# Reading a nanobody interface on ribosomal protein bS20

The target is bS20 from Myxococcia, a protein of the small ribosomal subunit. The site is almost entirely helical and mixes hydrophobic side chains with polar and charged ones. The binder is a nanobody of 121 residues.

Target sequence: MANHKDALKRNRQNIKRRMRNRHYRTMMRNRIKKLRALIDAGDKAAAEAALPETVSMIQRVAQKGIIHKRQAARRVSRLSHAVNGMG

Starting nanobody: QVQLQESGGGLVQAGGSLRLSCAASGRALLKNYSGWFRQAPGTEREFVAAIRNSKGRAYYADSVKGRFTISIDKAKNTVYLQMNSLKPEDTAVYYCAAWSFSLGNFFYAYWGQGTQVTVSS

In silico complex, binder last:
């Protein structure tokens, strides 16, 4: 009987963690999308201003184990290259 | 090594003014962009203002344009945020940041610890 209550509690905690992880992943993707829109619009000043928090979000998401560190590094590198190469 | 230290936060009434300072050690501001970000409880950290250190060009979030002014004193290696006509919505922890790109498009960013600004109505 005690083990049943503990199993139910652990299941509720796992569901909460998965929903929070999905939320953080969505927030990261929305930030990247906004930065990409600034790059596409040719607004270099805005893109340069948006990059520090976008990178911080990607790194934070990776620190939480939501994405792999190698994926985070790849995304940061690609975004940094795109912003730095704007005319 | 690069260290950023914010100061000048505090409690102020709506309509009032504050000036934030961010002192940098090392060469963080010499070839870098410097700026301010803020975070209210339960929200994402958002961009406030940035200045390109070598050219002095400033850029502002729409929500603060006309009220806030970013400036830099290169001799003191310090960036400032003058905040006028403050609103309760400006209440947040304010972070200083400095960032740059390397030759390989490698991004570097440094963050301060934050200073609390509270605007009472």
């Amino acid at each position: 009987m005690a083990n049943h209550k503990d199993a139910l509690k652990r299941n509720r905690q796992n569901i909460k963690r998965r929903m929070r992880n999905r939320h953080y992943r969505t927030m990261m993707r929305n930030r990247i999308k906004k930065l990409r829109a600034l790059i596409d619009a040719g607004d270099k000043a805005a893109a340069e201003a948006a990059l520090p928090e976008t990178v911080s979000m990607i790194q934070r998401v990776a620190q939480k184990g939501i994405i792999h560190k190698r994926q985070a590094a790849r995304r940061v590198s690609r975004l940094s290259h795109a912003v730095n190469g704007m005319g | 090594q690069v260290q950023l230290q914010e100061s000048g936060g505090g409690l102020v009434q709506a309509g009032g003014s504050l000036r934030l300072s961010c002192a940098a050690s090392g060469r963080a501001l010499l070839k870098n962009y410097s700026g301010w970000f803020r975070q209210a409880p339960g929200t994402e950290r958002e961009f406030v203002a940035a200045i390109r250190n070598s050219k002095g060009r400033a850029y502002y979030a729409d929500s603060v344009k006309g009220r806030f002014t970013i400036s830099i004193d290169k001799a003191k290696n310090t960036v400032y945020l003058q905040m006028n006509s403050l609103k309760p919505e400006d209440t947040a922890v304010y972070y200083c940041a400095a960032w740059s790109f390397s030759l390989g498009n490698f991004f570097y960013a440094y963050w301060g610890q934050g200073t609390q600004v509270t605007v009472s109505s």

Every statement about binding here is a prediction resting on the score of a modeled interface, and the structures are computed too. Residues are numbered sequentially along each chain, not by an antibody scheme.

In the starting model, the binder's CDR3 loop lies against target Leu51, Pro52 and Val55 and reaches the stretch from Ser80 to Asn84. CDR1 meets target Glu48, CDR2 touches Ala45, and the framework forms salt bridges with Arg31 and Glu53. All substitutions are in the binder, and each mutant is compared with the parent sequence, meaning the best design so far.

## 1. F101M

What happens when methionine replaces Phe101 in CDR3?

Result: F101M scores far below the parent sequence.

Phe101 rests against target Leu51, Ser80, Val83 and Asn84. Methionine is also hydrophobic, but it is flexible and lacks a broad, flat face, so it may fill this spot poorly. The mutant cannot be placed reliably on the target, which leaves its contacts unknown.

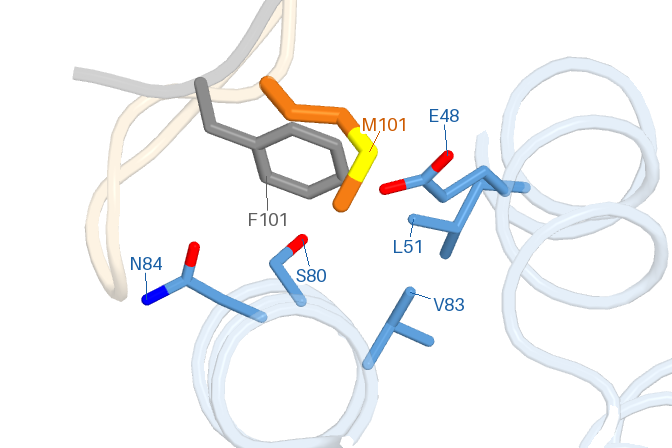
F101M beside target Leu51, Ser80, Val83 and Asn84, with the old side chain gray, the new one orange and target residues blue. The close-ups each come from a single predicted structure, whose polar contacts are dashed; the discussion ignores those that don't recur across predictions.

## 2. R52G/F107L

How does the binder fare with glycine for Arg52 in CDR2 and leucine for Phe107 in CDR3?

Result: The pair is computed to be strongly unfavorable.

Arg52 has no lasting contact with the target, whereas Phe107 covers target Leu51, Pro52 and Val55. Leucine offers that patch less surface, and glycine could loosen CDR2. With no dependable model of this complex, either might be responsible.

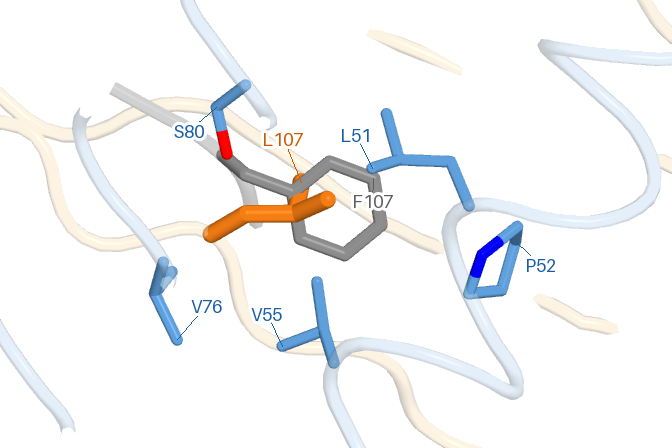
F107L near target Leu51, Pro52, Val55 and Ser80.

## 3. Y33S/F107V

What follows from serine at Tyr33 in CDR1, together with valine at Phe107?

Result: This mutant is far inferior by the score.

Tyr33 lies against target Glu48 and hydrogen bonds to it. Both substitutions trade an aromatic ring for a short side chain, plausibly leaving gaps beside Glu48 and over the Leu51 patch. The mutant's position is uncertain, and the two effects cannot be separated.

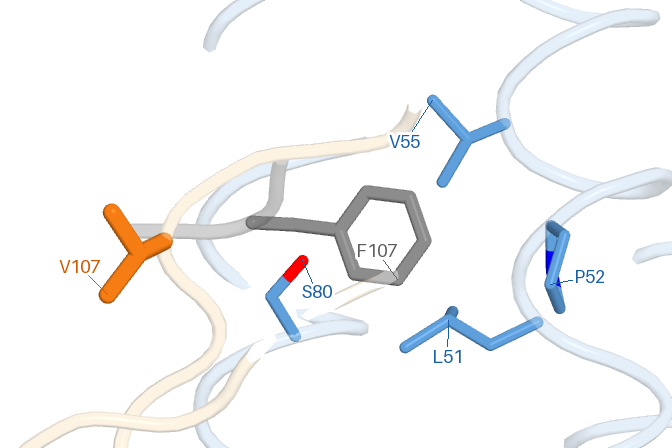
F107V, laid onto the parent's pose, with target Leu51, Pro52, Val55 and Ser80.

## 4. F101Y

What does adding a hydroxyl to the Phe101 ring do?

Result: F101Y is predicted to be damaging, though less so than F101M.

Tyrosine keeps the ring that meets target Leu51 and Val83, but its polar tip needs room and a hydrogen-bond partner. It may find neither here, although the modeled complex is too uncertain to tell.

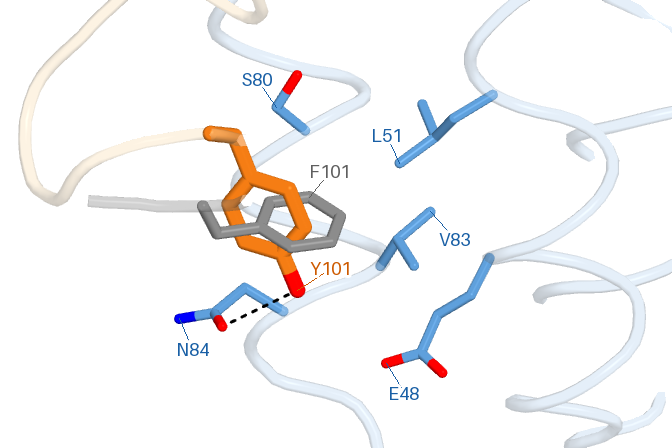
F101Y among target Glu48, Leu51, Ser80, Val83 and Asn84.

## 5. F101L

How does leucine compare with phenylalanine at position 101?

Result: The leucine mutant scores below the parent sequence.

Leucine is nonpolar but shorter and branched, and no reliable binding geometry emerges. Taken with methionine and tyrosine, this suggests that the surface around target Leu51 and Val83 selects for phenylalanine's particular shape as well as its hydrophobicity.

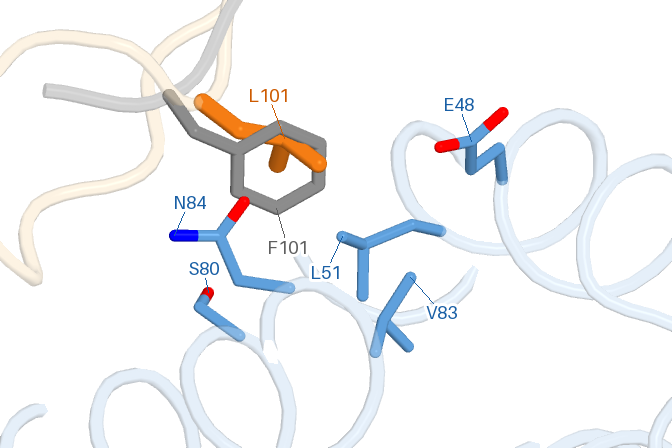
F101L with target Glu48, Leu51, Ser80, Val83 and Asn84.

## 6. F101R/F107Y

What if Phe101 becomes arginine and Phe107 becomes tyrosine?

Result: The combination is predicted to be severely damaging.

Both phenylalanines touch target Leu51. Bringing a charge and a hydroxyl to that nonpolar surface probably costs favorable interactions with water without repaying them. The model settles on no clear arrangement, so neither substitution can be singled out.

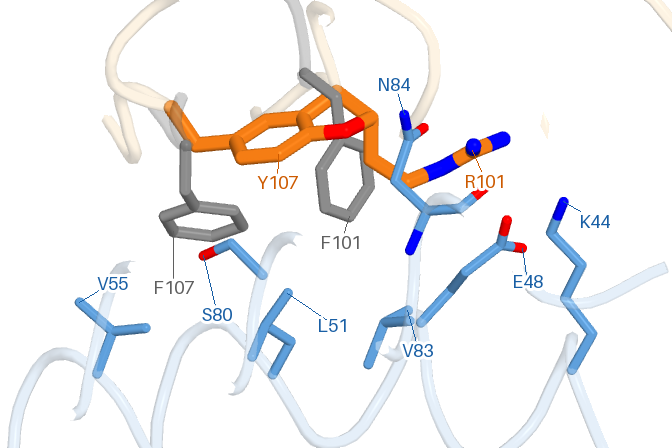
F101R/F107Y, laid onto the parent's pose, near target Lys44, Leu51, Val55 and Val83.

## 7. F101Y/F107I

How does tyrosine at 101 combine with isoleucine at 107?

Result: The mutant scores far below the parent sequence.

Again the complex is poorly defined. The drop exceeds that for F101Y alone, suggesting an added cost from isoleucine, which may cover target Leu51, Pro52 and Val55 less fully than a ring does.

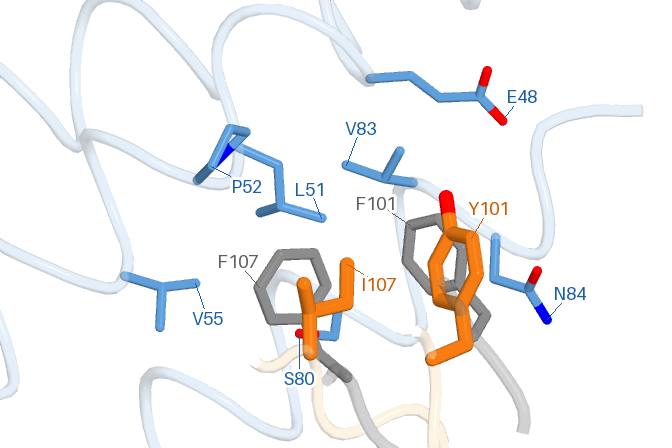
F101Y/F107I beside target Leu51, Pro52, Val55 and Val83.

## 8. F101Y/N105L

What comes of pairing F101Y with leucine in place of Asn105 in CDR3?

Result: By the score, this pair is greatly inferior.

Asn105 touches target His81 and Asn84 and hydrogen bonds to both. Leucine has similar bulk but no polar groups for these neighbors. That may explain why the loss exceeds that of F101Y alone, though there is no trustworthy structure to check.

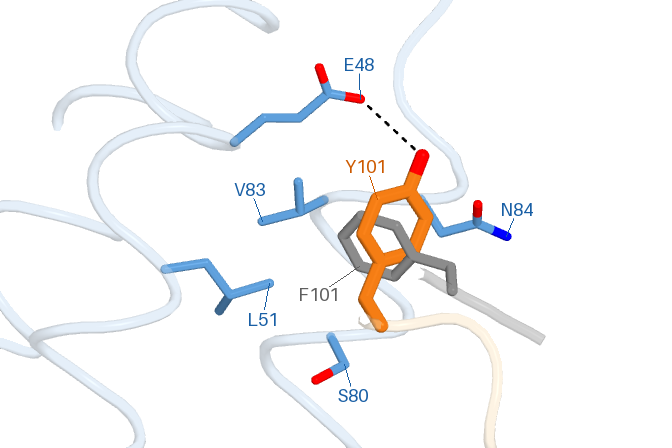
The F101Y substitution of this mutant, with target Leu51, Ser80, Val83 and Asn84.

## 9. W99Q/F107I

What is the effect of glutamine for Trp99 in CDR3, alongside F107I?

Result: These substitutions are computed to be unfavorable.

Trp99 leans on target Pro52 and hydrogen bonds to the backbone of Glu48. Glutamine can also donate a hydrogen bond, but this mutant removes the rings at both 99 and 107 from around Pro52. Lost packing is a plausible cause, with the pose left unresolved.

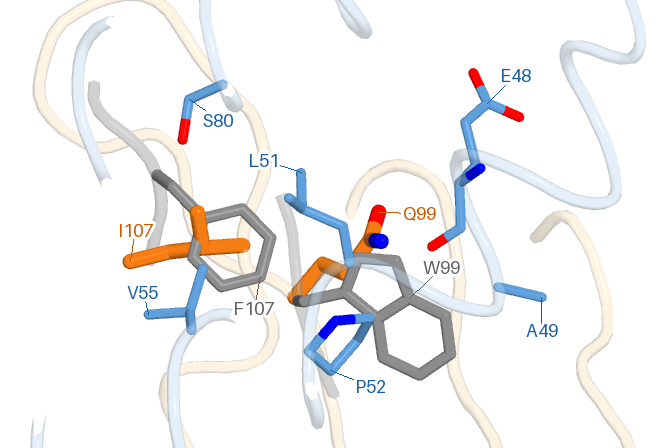
W99Q/F107I, laid onto the parent's pose, near target Glu48, Leu51, Pro52 and Val55.

## 10. Y33S/N105H

How do serine at 33 and histidine at 105 perform together?

Result: The mutant is inferior by the score.

Serine may be too short to replace Tyr33 against target Glu48. Histidine remains polar but is bulkier than Asn105, and could crowd target His81 and Asn84. Neither idea can be confirmed, since the binder's placement is uncertain.

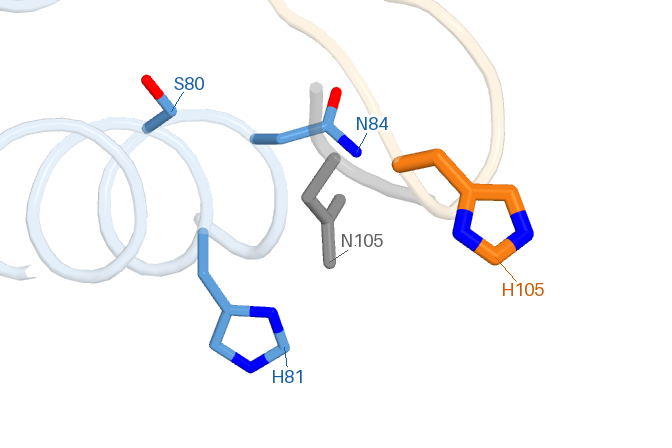
N105H, laid onto the parent's pose, beside target Ser80, His81 and Asn84.

## 11. A50S/Y59S

What happens when Ala50 and Tyr59, both in CDR2, become serine?

Result: The change is computed to be highly unfavorable.

Ala50 makes no consistent target contact, while Tyr59 rests on target Ala45. Serines would make this face of the binder smaller and more polar opposite an alanine-rich stretch. That is only a possible explanation, as no convincing complex is obtained.

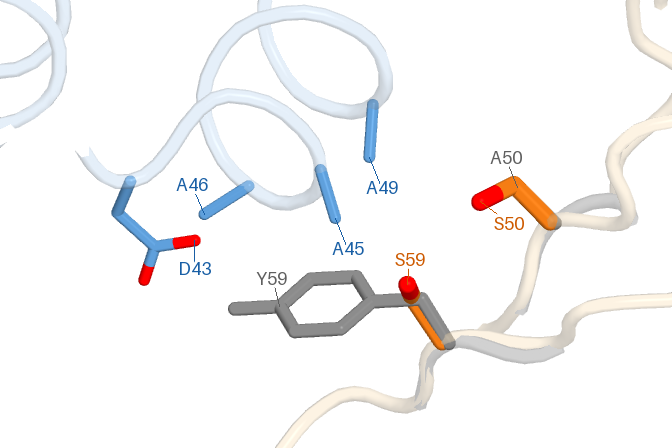
A50S/Y59S, laid onto the parent's pose, near target Asp43, Ala45, Ala46 and Ala49.

## 12. N105G

What does removing the side chain of Asn105 do?

Result: N105G scores far above the parent sequence and takes its place.

The asparagine's hydrogen bonds to target His81 and Asn84 disappear. Instead, Gly105 makes a backbone hydrogen bond to target Ser80, and Phe107 gains both packing and a backbone hydrogen bond with that serine.

Glycine takes little room and permits unusual backbone angles, so it probably lets CDR3 settle closer to the helix. This fits the poorer scores of the mutants carrying leucine or histidine here, although both have a second substitution. A side chain that forms hydrogen bonds can still be worth removing.

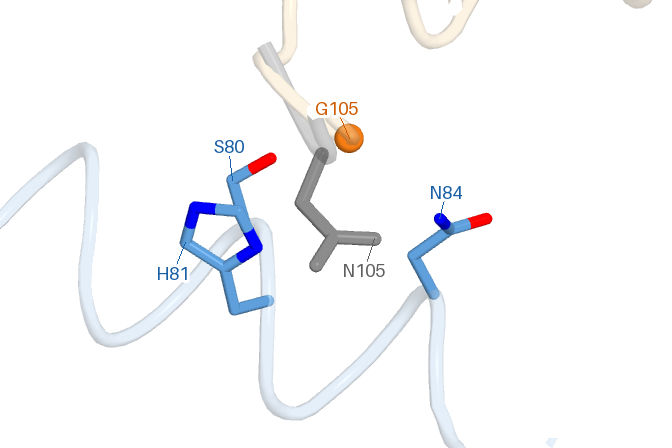
N105G beside target Ser80, His81 and Asn84.

## 13. Y33V/R52S

With Gly105 in place, what do valine at 33 and serine at 52 bring?

Result: The pair is predicted to be advantageous, and this mutant becomes the parent sequence.

Val33 gives up tyrosine's hydrogen bond to target Glu48 but still lies against it, and now touches Pro52 too. Ser52, unlike the arginine before it, engages the target, contacting Ala45 and hydrogen bonding to Glu48.

The binder also shifts. Its framework lets go of target Met27 and Arg31, its Glu44 forms a salt bridge with target Arg60, and its Phe37 reaches Ser56. The smaller side chains may allow a closer fit while keeping a partner for Glu48, but neither is tested alone.

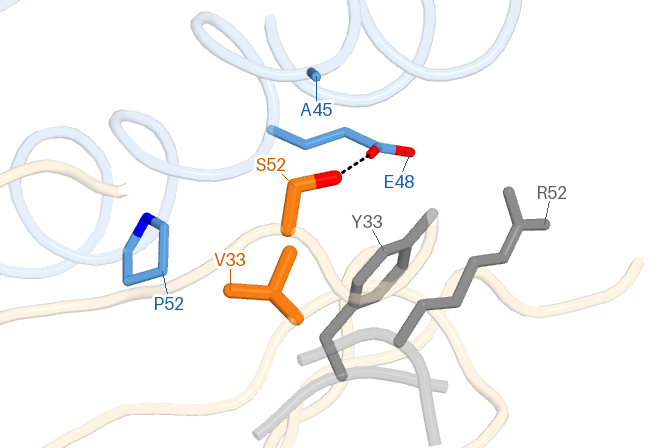
Y33V/R52S with target Ala45, Glu48 and Pro52.

## 14. F101R/F107I

How does this parent sequence respond to arginine at 101 and isoleucine at 107?

Result: The mutant is far inferior by the score.

Arg101 touches and hydrogen bonds to target Asn84, but loses Phe101's contacts with Leu51, Ser80 and Val83. It also puts its positive charge near target Lys44. Ile107 leaves Leu51 and Pro52 and only grazes Ser80. The new hydrogen bond seems poor compensation for so much lost hydrophobic contact.

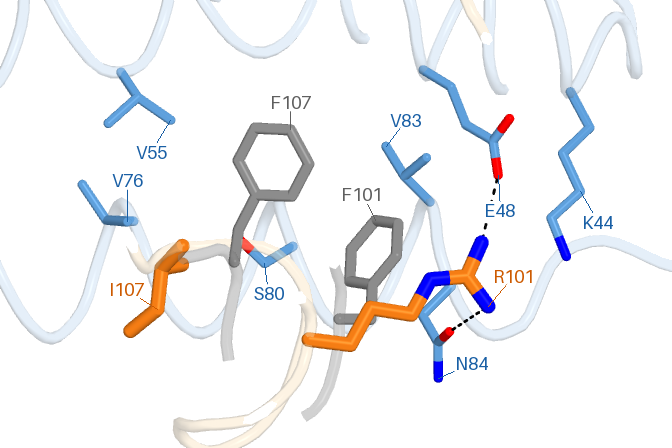
F101R/F107I near target Lys44, Ser80, Val83 and Asn84.

## 15. W99Y/F101R

What if tyrosine replaces Trp99 while arginine replaces Phe101?

Result: The score predicts that this pair is severely damaging.

Tyr99 maintains tryptophan's contact with target Pro52, whereas Arg101 retains only Asn84 among Phe101's partners. The contacts point to arginine as the likelier cause, though the smaller ring at 99 may contribute.

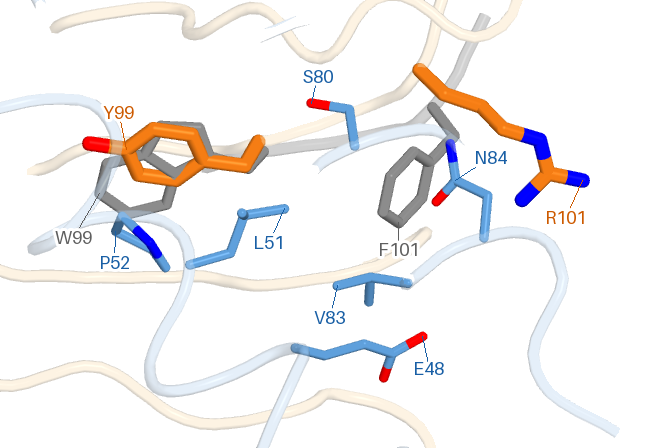
W99Y/F101R with target Leu51, Pro52, Val83 and Asn84.

## 16. S52E/F107H

What results from glutamate at 52 and histidine at 107?

Result: This mutant scores far below the parent sequence.

Glu52 still touches target Ala45, but it presses a negative charge against Glu48, where serine offers a hydrogen bond. His107 fails to hold Phe107's contacts with Leu51 and Pro52. The binder moves, separating Phe101 from target Val83 and breaking the backbone hydrogen bond from its Gly104 to target His81. Charge repulsion and lost packing may both contribute.

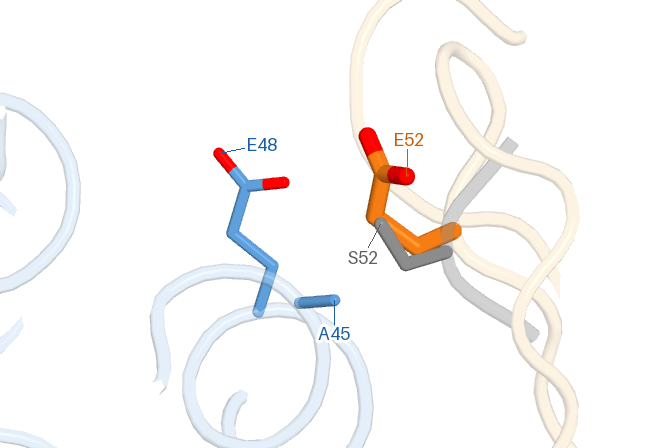
S52E beside target Ala45 and Glu48.

## What this target wants from a binder

The best design is mutant 13, which carries Y33V/R52S/N105G. It scores far above the starting nanobody, and its interface is predicted with confidence.

Final sequence: QVQLQESGGGLVQAGGSLRLSCAASGRALLKNVSGWFRQAPGTEREFVAAISNSKGRAYYADSVKGRFTISIDKAKNTVYLQMNSLKPEDTAVYYCAAWSFSLGGFFYAYWGQGTQVTVSS

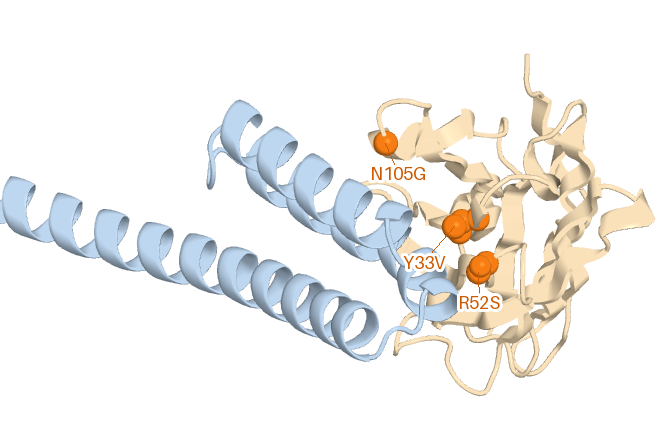
The final complex, with the target pale blue, the binder pale orange and side chains that differ from the start as orange spheres.

The predictions favor aromatic, nonpolar cover for target Leu51, Pro52 and Val83, supplied by binder Phe101 and Phe107 with Trp99 alongside. Every mutant that replaces one of these scores lower, though only position 101 is tested alone.

Beside the helix bearing target Ser80 and His81, they favor glycine at binder position 105. In the final model, the backbone hydrogen bond to this helix comes from neighboring Gly104. Near target Glu48, they favor a small hydrophobic residue and a small, neutral hydrogen-bond donor as a pair, Val33 and Ser52.

Around this core, binder Tyr59 spreads over target Lys34, Ala49, Ala50 and Glu53. Binder Arg57 forms a salt bridge with target Asp43, and binder Glu44 with Arg60 and Lys64, although the value of these bridges is untested.

The predictions argue against smaller, polar or charged replacements for the two phenylalanines, bulk at 105, serines at 50 and 59 together, and a negative charge facing target Glu48.